# Design review: an antibody Fv against a Halomonas DUF4357 protein

The target was a DUF4357 domain-containing protein from Halomonas, and the sequence used may represent one domain of it.

Target sequence: MVFSRDAGDFSAIGYRCVEAASSQAAGASSEQVEPPLTLYLNERGAEGTGREVADGFVVLKCSLARIEETLSIHDYMREQRQLLQMRGVLAPQNGKLIFTQDFRFSSPSTAAGVLVGGSANGRLAWKDLNGVTLKSLQDARLAKI

Starting Fv: VH: QVQLQESGAELVRPGASVKLSCKASGYTFTRFFMNWVKQRPGQGLEWIGNINPSNGQTNYNQKFKDKATLTVDKSSNTAYIQLSSPTSEDSAVYYCTRPALEDDYWGQGTTLTVSA VL: DIQLTQSPALMSASPGEKVTMTCSASSSVNDVYWYQQKPRSSPKPWIYLTSKLDSGVPARFSGSGSGTSYSLTISSMEAEDAATYYCQQDRNLTVTFGGGTKLELK

Computed backbone of the complex, before any changes:
């Protein structure tokens, strides 16, 4: 892969990718609100960074989606990927589609599907730095209630 | 700096095919769809269609499917709209526009006059 | 195609007045985009994703809405705000514009 995660060395020509930093798009207005946990997806050549938010799932700028789509891709997902390209949120670069900005999806599964270009179970595909799935994180959160 | 430089005003007779151009600079041409929008004098905006410069894929407003053909030349970073069999209804300003969520850009517009 | 109906087609406001114009969709859309156009100029992006201001847009502008009902609001009219405003949507890979609201200075 030609991409480097050292954001300080990236040229501004073509795209601008600093650290996988994003705006604090959700709920940071209260000291009682925990910041969203950063999650990672590495599936079939897709490389995503994202955060769960109150009304969905945010994929962070510089995440990489596959250009190729699986034969099993749902029409809804194909349309979503096309709309994001039409809006300039996804752009082709170096054999992938790069997120040019943060974007909120309705669910982690939709976000994962856009990244992989096919069917994806977001609760299993999204993981924290330790490899713990979103499913396990959510289940642990509910058990504490 | 992003610029969309459209071709100059055109005066054509009915039936004479015309091809308008939009030269892009200041960004990577293949990363963004190019759209074309029509505006008749004193009237609103009509989307004609768009094209993905990376692969040539097009989407057309059904109203314009038999009127307009969108193409690109990646080597010159130029998008084209060709209008077949122009009539007076095709007299309008034609804009090329490169959408992005925040940094959407519009060309200056090309005035087409179709006159008997 | 999803039709966008803008109301009113024409309105006037004095400096300092609150201005609200609407954009109604024939079926639910995801988001609406707004453009400002002055005579002899190309449209300028004004509001994206329903409520986010484009670069350089004064803070007196705001956008809101969901489903089929969207609006653009100017909290306090300024002379420079006189223009025609268009809403736009792109659901189903098909872009449509509203017919415009022409805002004149009274």

The site ran from a helix bearing target E79, Q82, L83, Q85, M86 and R87, through G88 and V89, into a strand bearing A91, P92 and Q93. Target Y15, Q101 and F103 lay nearby. Numbering is sequential along each chain and follows no antibody scheme.

All structures were predicted, and the binding verdicts were computed from their interfaces rather than measured. Each step was compared with the current lead, initially the starting Fv.

## 1. Heavy L101→D

Heavy L101→D, in CDR-H3, ranked about level with the starting Fv and was not kept. Leucine had rested against target V89, Q101 and F103, with a backbone-to-backbone hydrogen bond to target R87. Aspartate retained that bond and the Q101 contact, which suggested that the other nonpolar contacts were dispensable. Elsewhere, heavy R31 gained a hydrogen bond to the target P92 backbone, while light N92 lost its bond to target E79.

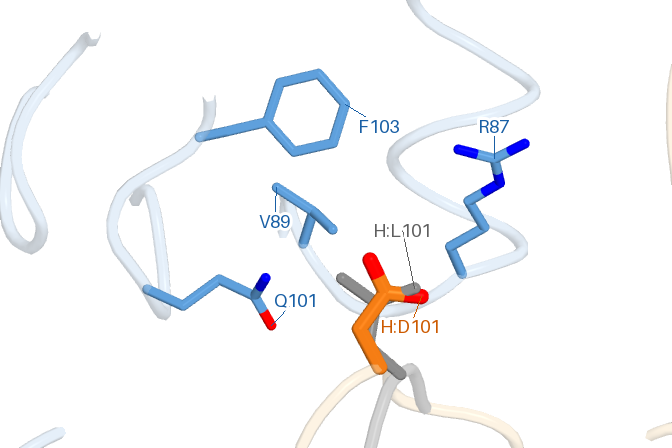
Heavy L101→D is shown with the old side chain in gray, the new one in orange and target R87, V89, Q101 and F103 in blue. The close-ups each come from a single predicted structure, whose polar contacts are dashed; only those that persist from model to model count as bonds in the text.

## 2. Light D90→T

Light D90→T, in CDR-L3, ranked far lower and was dropped. Aspartate had lain against target L83 and formed a salt bridge with target R87. Threonine is polar but uncharged, so the missing charge pair was a likely cause, although the variant could not be placed reliably on the target.

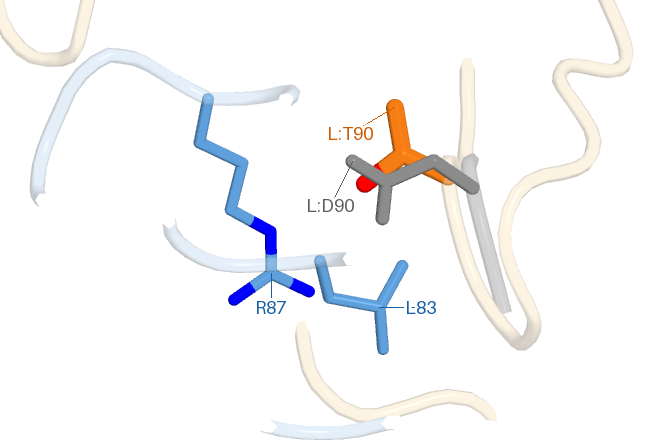
Light D90→T is laid onto the earlier design's pose beside target L83 and R87.

## 3. Light D90→L

Light D90→L was predicted to weaken binding greatly, and the starting Fv remained the current lead. Leucine could in principle suit the nonpolar target L83, but it cannot pair with target R87 as aspartate had. The modelled arrangement was too uncertain to assign new contacts.

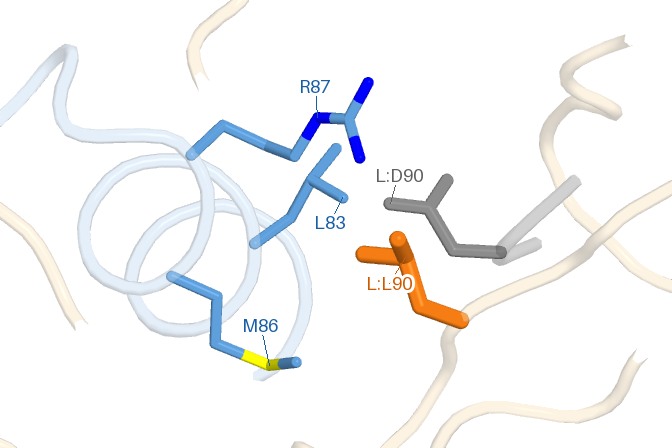
Light D90→L appears with target L83, M86 and R87.

## 4. Heavy R31→S + heavy F33→E

The CDR-H1 pair heavy R31→S + F33→E ranked far lower and was discarded. The arginine had contacted target Y15 and A91, and the phenylalanine had covered target Q85 and M86. No dependable pose emerged for the variant. Replacing an aromatic ring with a carboxylate beside methionine was plausibly costly, but this step did not separate the two mutations.

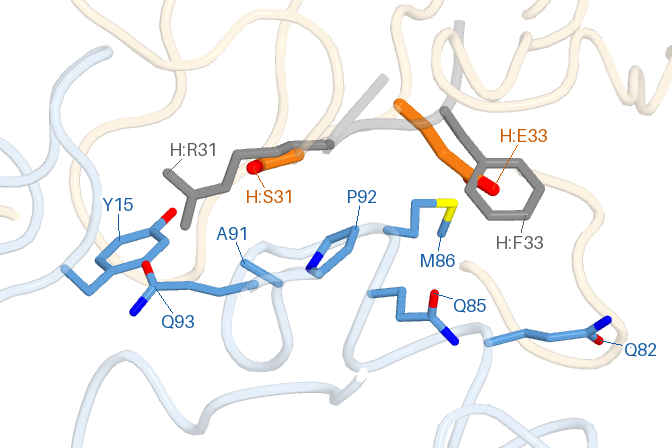
Heavy R31→S + F33→E is shown among target residues including Y15, Q85, M86 and A91.

## 5. Heavy S54→Y

Heavy S54→Y, in CDR-H2, was predicted to strengthen binding, and the variant became the current lead. Serine had only grazed target P92, whereas tyrosine packed against it. Aromatic rings often sit well on proline, so the gain probably came from covering a surface that serine was too short to reach fully.

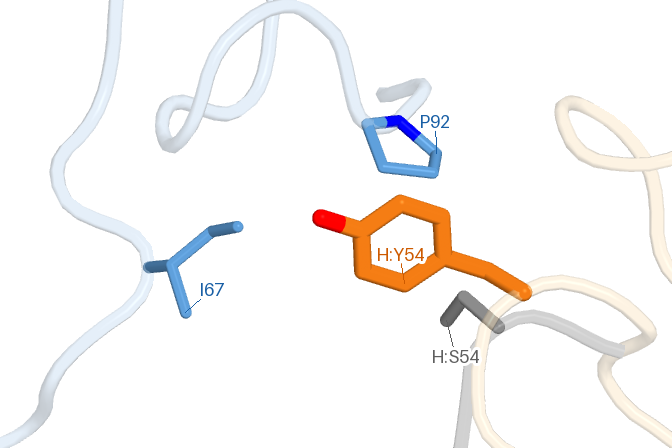
Heavy S54→Y is drawn beside target I67 and P92.

## 6. Heavy R31→P + heavy F32→W

Heavy R31→P + F32→W left the ranking essentially unchanged, and neither mutation was carried forward. In the current lead, heavy R31 had hydrogen-bonded to target Y15 and Q93 and touched A91; proline instead rested on target P92. Tryptophan kept phenylalanine's contact with target G88 and extended to Y15 and T100. The larger ring may have offset the lost hydrogen bonds, or those bonds may have mattered little.

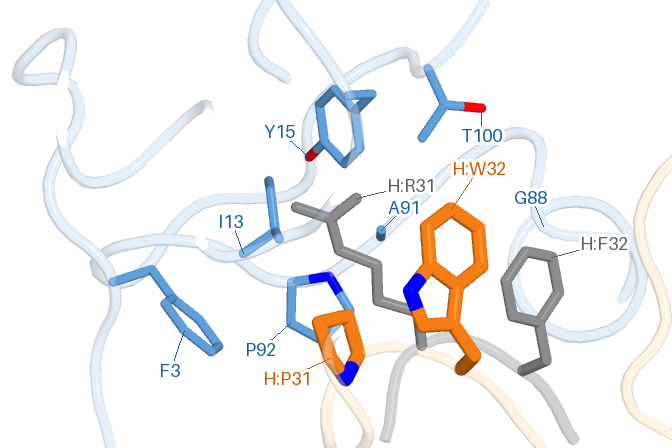
Heavy R31→P + F32→W appears with target residues including Y15, G88, P92 and T100.

## 7. Heavy F33→Y

With heavy F33→Y, predicted binding held steady, so phenylalanine stayed. Both rings lay against target Q85 and M86, and the added hydroxyl brought no evident benefit. Heavy Y54 also picked up a contact with target I67.

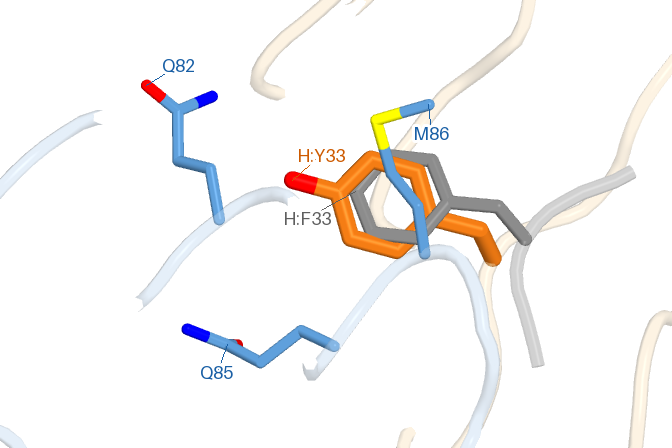
Heavy F33→Y is shown with target Q82, Q85 and M86.

## 8. Light D90→G

Light D90→G ranked far lower than the current lead and was rejected. Glycine removed the side chain that had met target L83 and paired with R87, and the variant's placement was unresolved. Since polar, nonpolar and minimal replacements had fared alike, loss of the carboxylate was the simplest shared explanation.

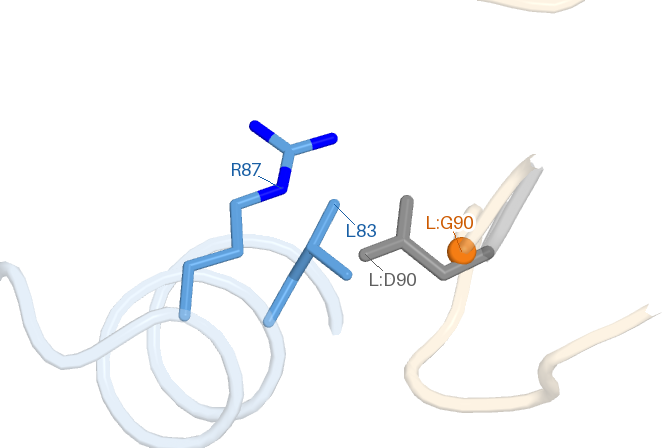
Light D90→G is overlaid on the earlier design's pose near target L83 and R87.

## 9. Light Y33→F

Light Y33→F, in CDR-L1, ranked higher and joined heavy Y54 in the current lead. Tyrosine had made only glancing contact with target R87, while phenylalanine settled against it. Light D31 also gained a salt bridge to that arginine, and light L93 made contact with target E79. Removing the hydroxyl may have let the ring and the nearby aspartate fit more closely around the arginine.

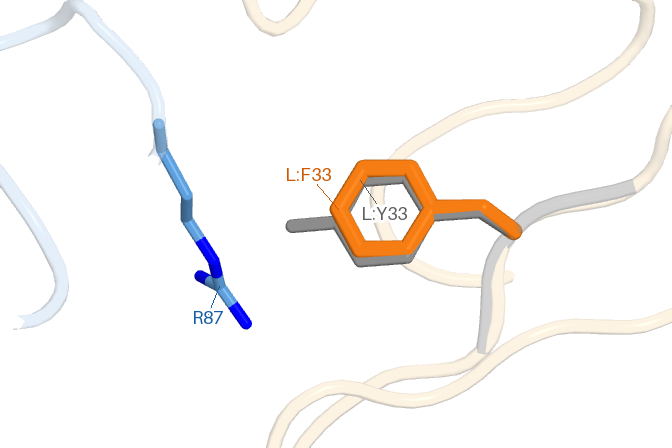
Light Y33→F is shown at target R87, with the old binder laid onto the new pose.

## 10. Heavy A100→F + light D90→A

Heavy A100→F + light D90→A was predicted to weaken binding sharply and was set aside. In CDR-H3, heavy A100 had brushed target R87, whereas phenylalanine met target Q101 in a shifted pose. Light A90 touched target M86 in place of L83 and no longer paired with R87.

Target R87 also lost light D31, instead forming a salt bridge with heavy D104 and a hydrogen bond with light Y35. Light N92 and L93 lost their contacts with target E79. The outcome matched the other light D90 replacements, although a cost from heavy F100 could not be excluded.

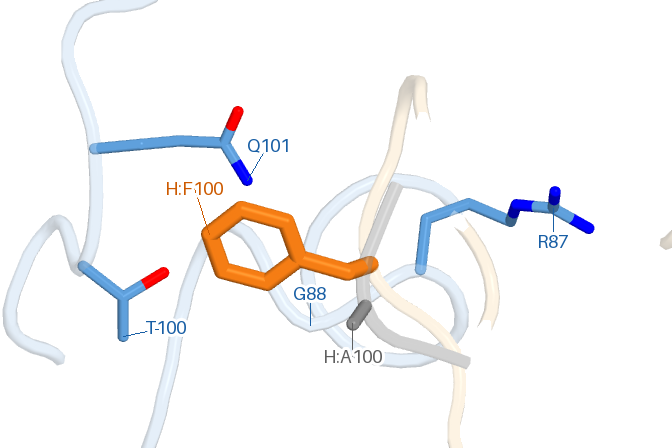
Heavy A100→F is drawn with target R87, G88, T100 and Q101.

## 11. Heavy L101→F + light L49→M

Heavy L101→F + light L49→M ranked on a par with the current lead and was not adopted. Phenylalanine kept leucine's packing against target R87, V89 and F103, exchanged target Q101 for L84, and lacked the backbone bond to R87. In CDR-L2, light position 49 traded a marginal contact with target R87 for an equally faint one with F103. The pose shifted, moving heavy R31 from target P92 and Q93 toward G88 and T100, so gains and losses may have cancelled.

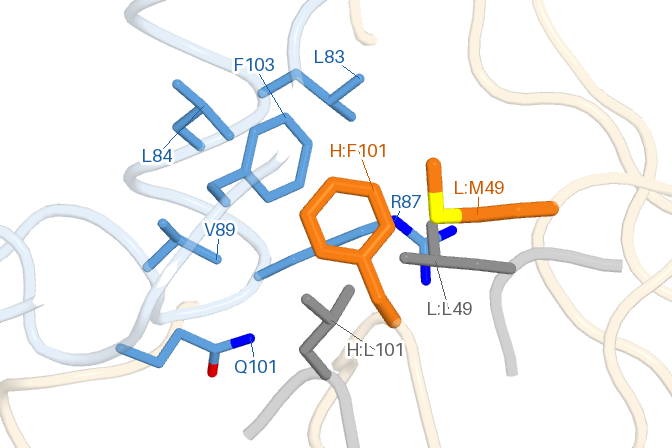
Heavy L101→F + light L49→M appears among target residues including L84, R87, V89 and F103.

## 12. Heavy R31→V

Heavy R31→V made no clear difference to predicted binding, and the current lead stood. Arginine had hydrogen-bonded to target Q93 and the P92 backbone; valine instead lay against target Y15, G88 and A91. As the pose moved, the backbones of heavy F33 and A100 gained hydrogen bonds to target M86 and R87, respectively, while light D31 lost its salt bridge. A long, charged side chain appeared unnecessary at heavy position 31.

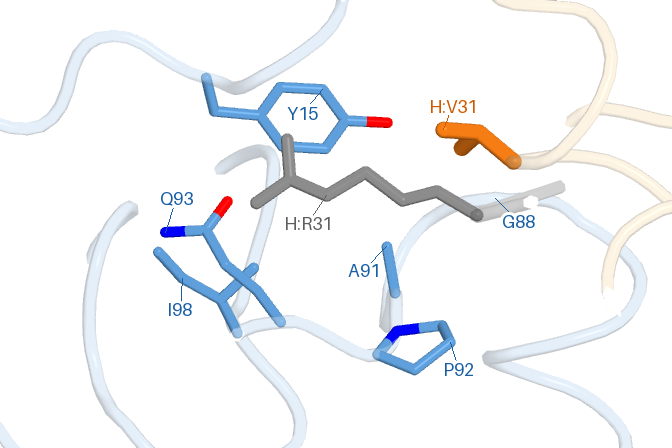
Heavy R31→V is shown near target Y15, G88, A91, P92 and Q93.

## 13. Heavy R31→S + heavy Y105→R

Heavy R31→S + Y105→R ranked higher, and both mutations entered the current lead. Serine preserved the contact with target A91 and the hydrogen bond to the P92 backbone, but gave up target Q93. Heavy position 105, in CDR-H3, had no consistent target contact before or after.

Heavy Y54 gained a contact with target I67 and a hydrogen bond to the G95 backbone, and heavy Q57 bonded to target Q82. Meanwhile, heavy P99 lost its packing against target M86 and R87, and light N92 lost its bond to target E79. The smaller serine may have let CDR-H2 settle closer, but neither mutation could be credited alone.

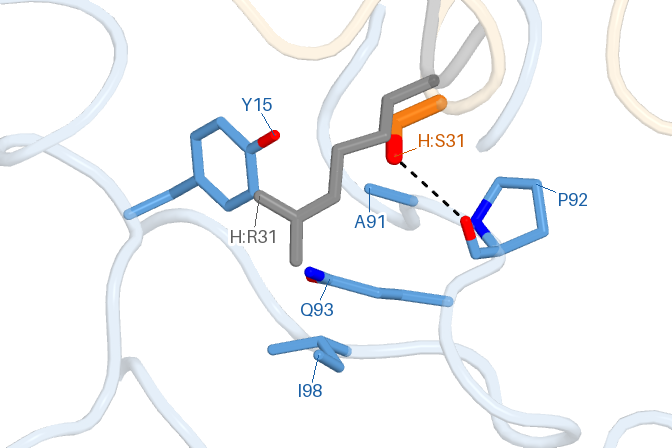
Heavy R31→S is drawn with target Y15, A91, P92, Q93 and I98.

## 14. Heavy D103→E

Heavy D103→E, in CDR-H3, ranked about the same and was not retained. Neither acidic side chain engaged the target consistently, which fitted the neutral result, although heavy P99 regained contact with target R87.

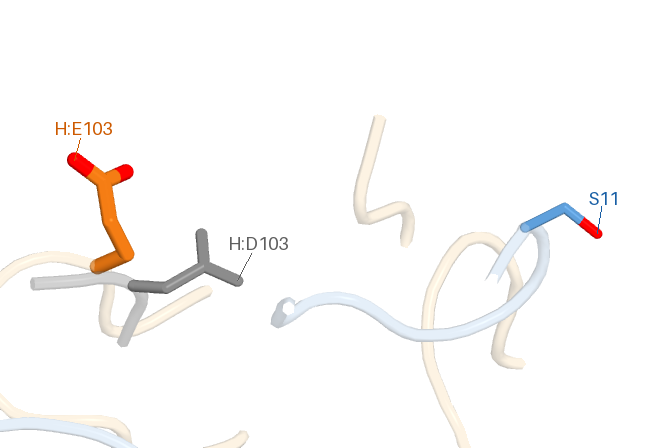
Heavy D103→E is shown with target S11.

## The final design and what the predictions favored

The best design came from step 13 and ranked far higher than the start, with a confidently predicted interface. It carried heavy R31→S + S54→Y + Y105→R and light Y33→F.

Final Fv: VH: QVQLQESGAELVRPGASVKLSCKASGYTFTSFFMNWVKQRPGQGLEWIGNINPYNGQTNYNQKFKDKATLTVDKSSNTAYIQLSSPTSEDSAVYYCTRPALEDDRWGQGTTLTVSA VL: DIQLTQSPALMSASPGEKVTMTCSASSSVNDVFWYQQKPRSSPKPWIYLTSKLDSGVPARFSGSGSGTSYSLTISSMEAEDAATYYCQQDRNLTVTFGGGTKLELK

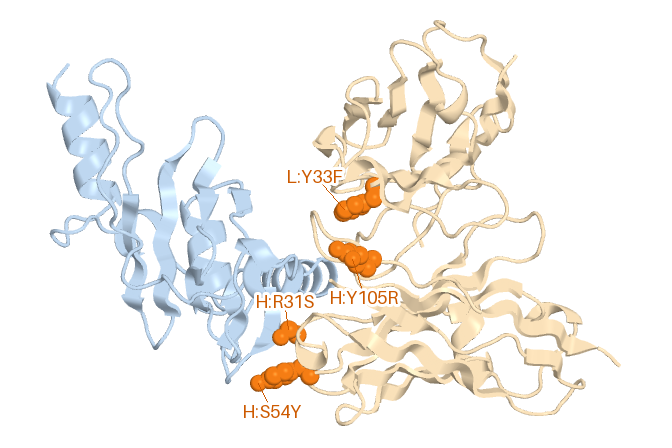
The whole final complex is shown with the target in pale blue, the binder in pale orange and the side chains that differ from the start as orange spheres.

Above all, the predictions favored a binder that surrounded target R87. Light D90 and D31 supplied negative charge, light F33 supplied a ring that did better without a hydroxyl, and heavy L101 added packing and a backbone hydrogen bond. Every variant with an uncharged residue at light position 90 ranked far lower, making that the clearest change to avoid.

The predictions also favored tyrosine over serine at heavy position 54, against target P92. Phenylalanine or tyrosine suited heavy position 33, over target Q85 and M86, while light L93 covered the same helix. Glutamate at heavy position 33 remained suspect, though it was tested only in a pair.

Heavy positions 31 and 101 were more permissive. Valine matched arginine at the former, and serine ranked higher there when paired with heavy R105. At the latter, neither aspartate nor phenylalanine (tested with light M49) improved on leucine.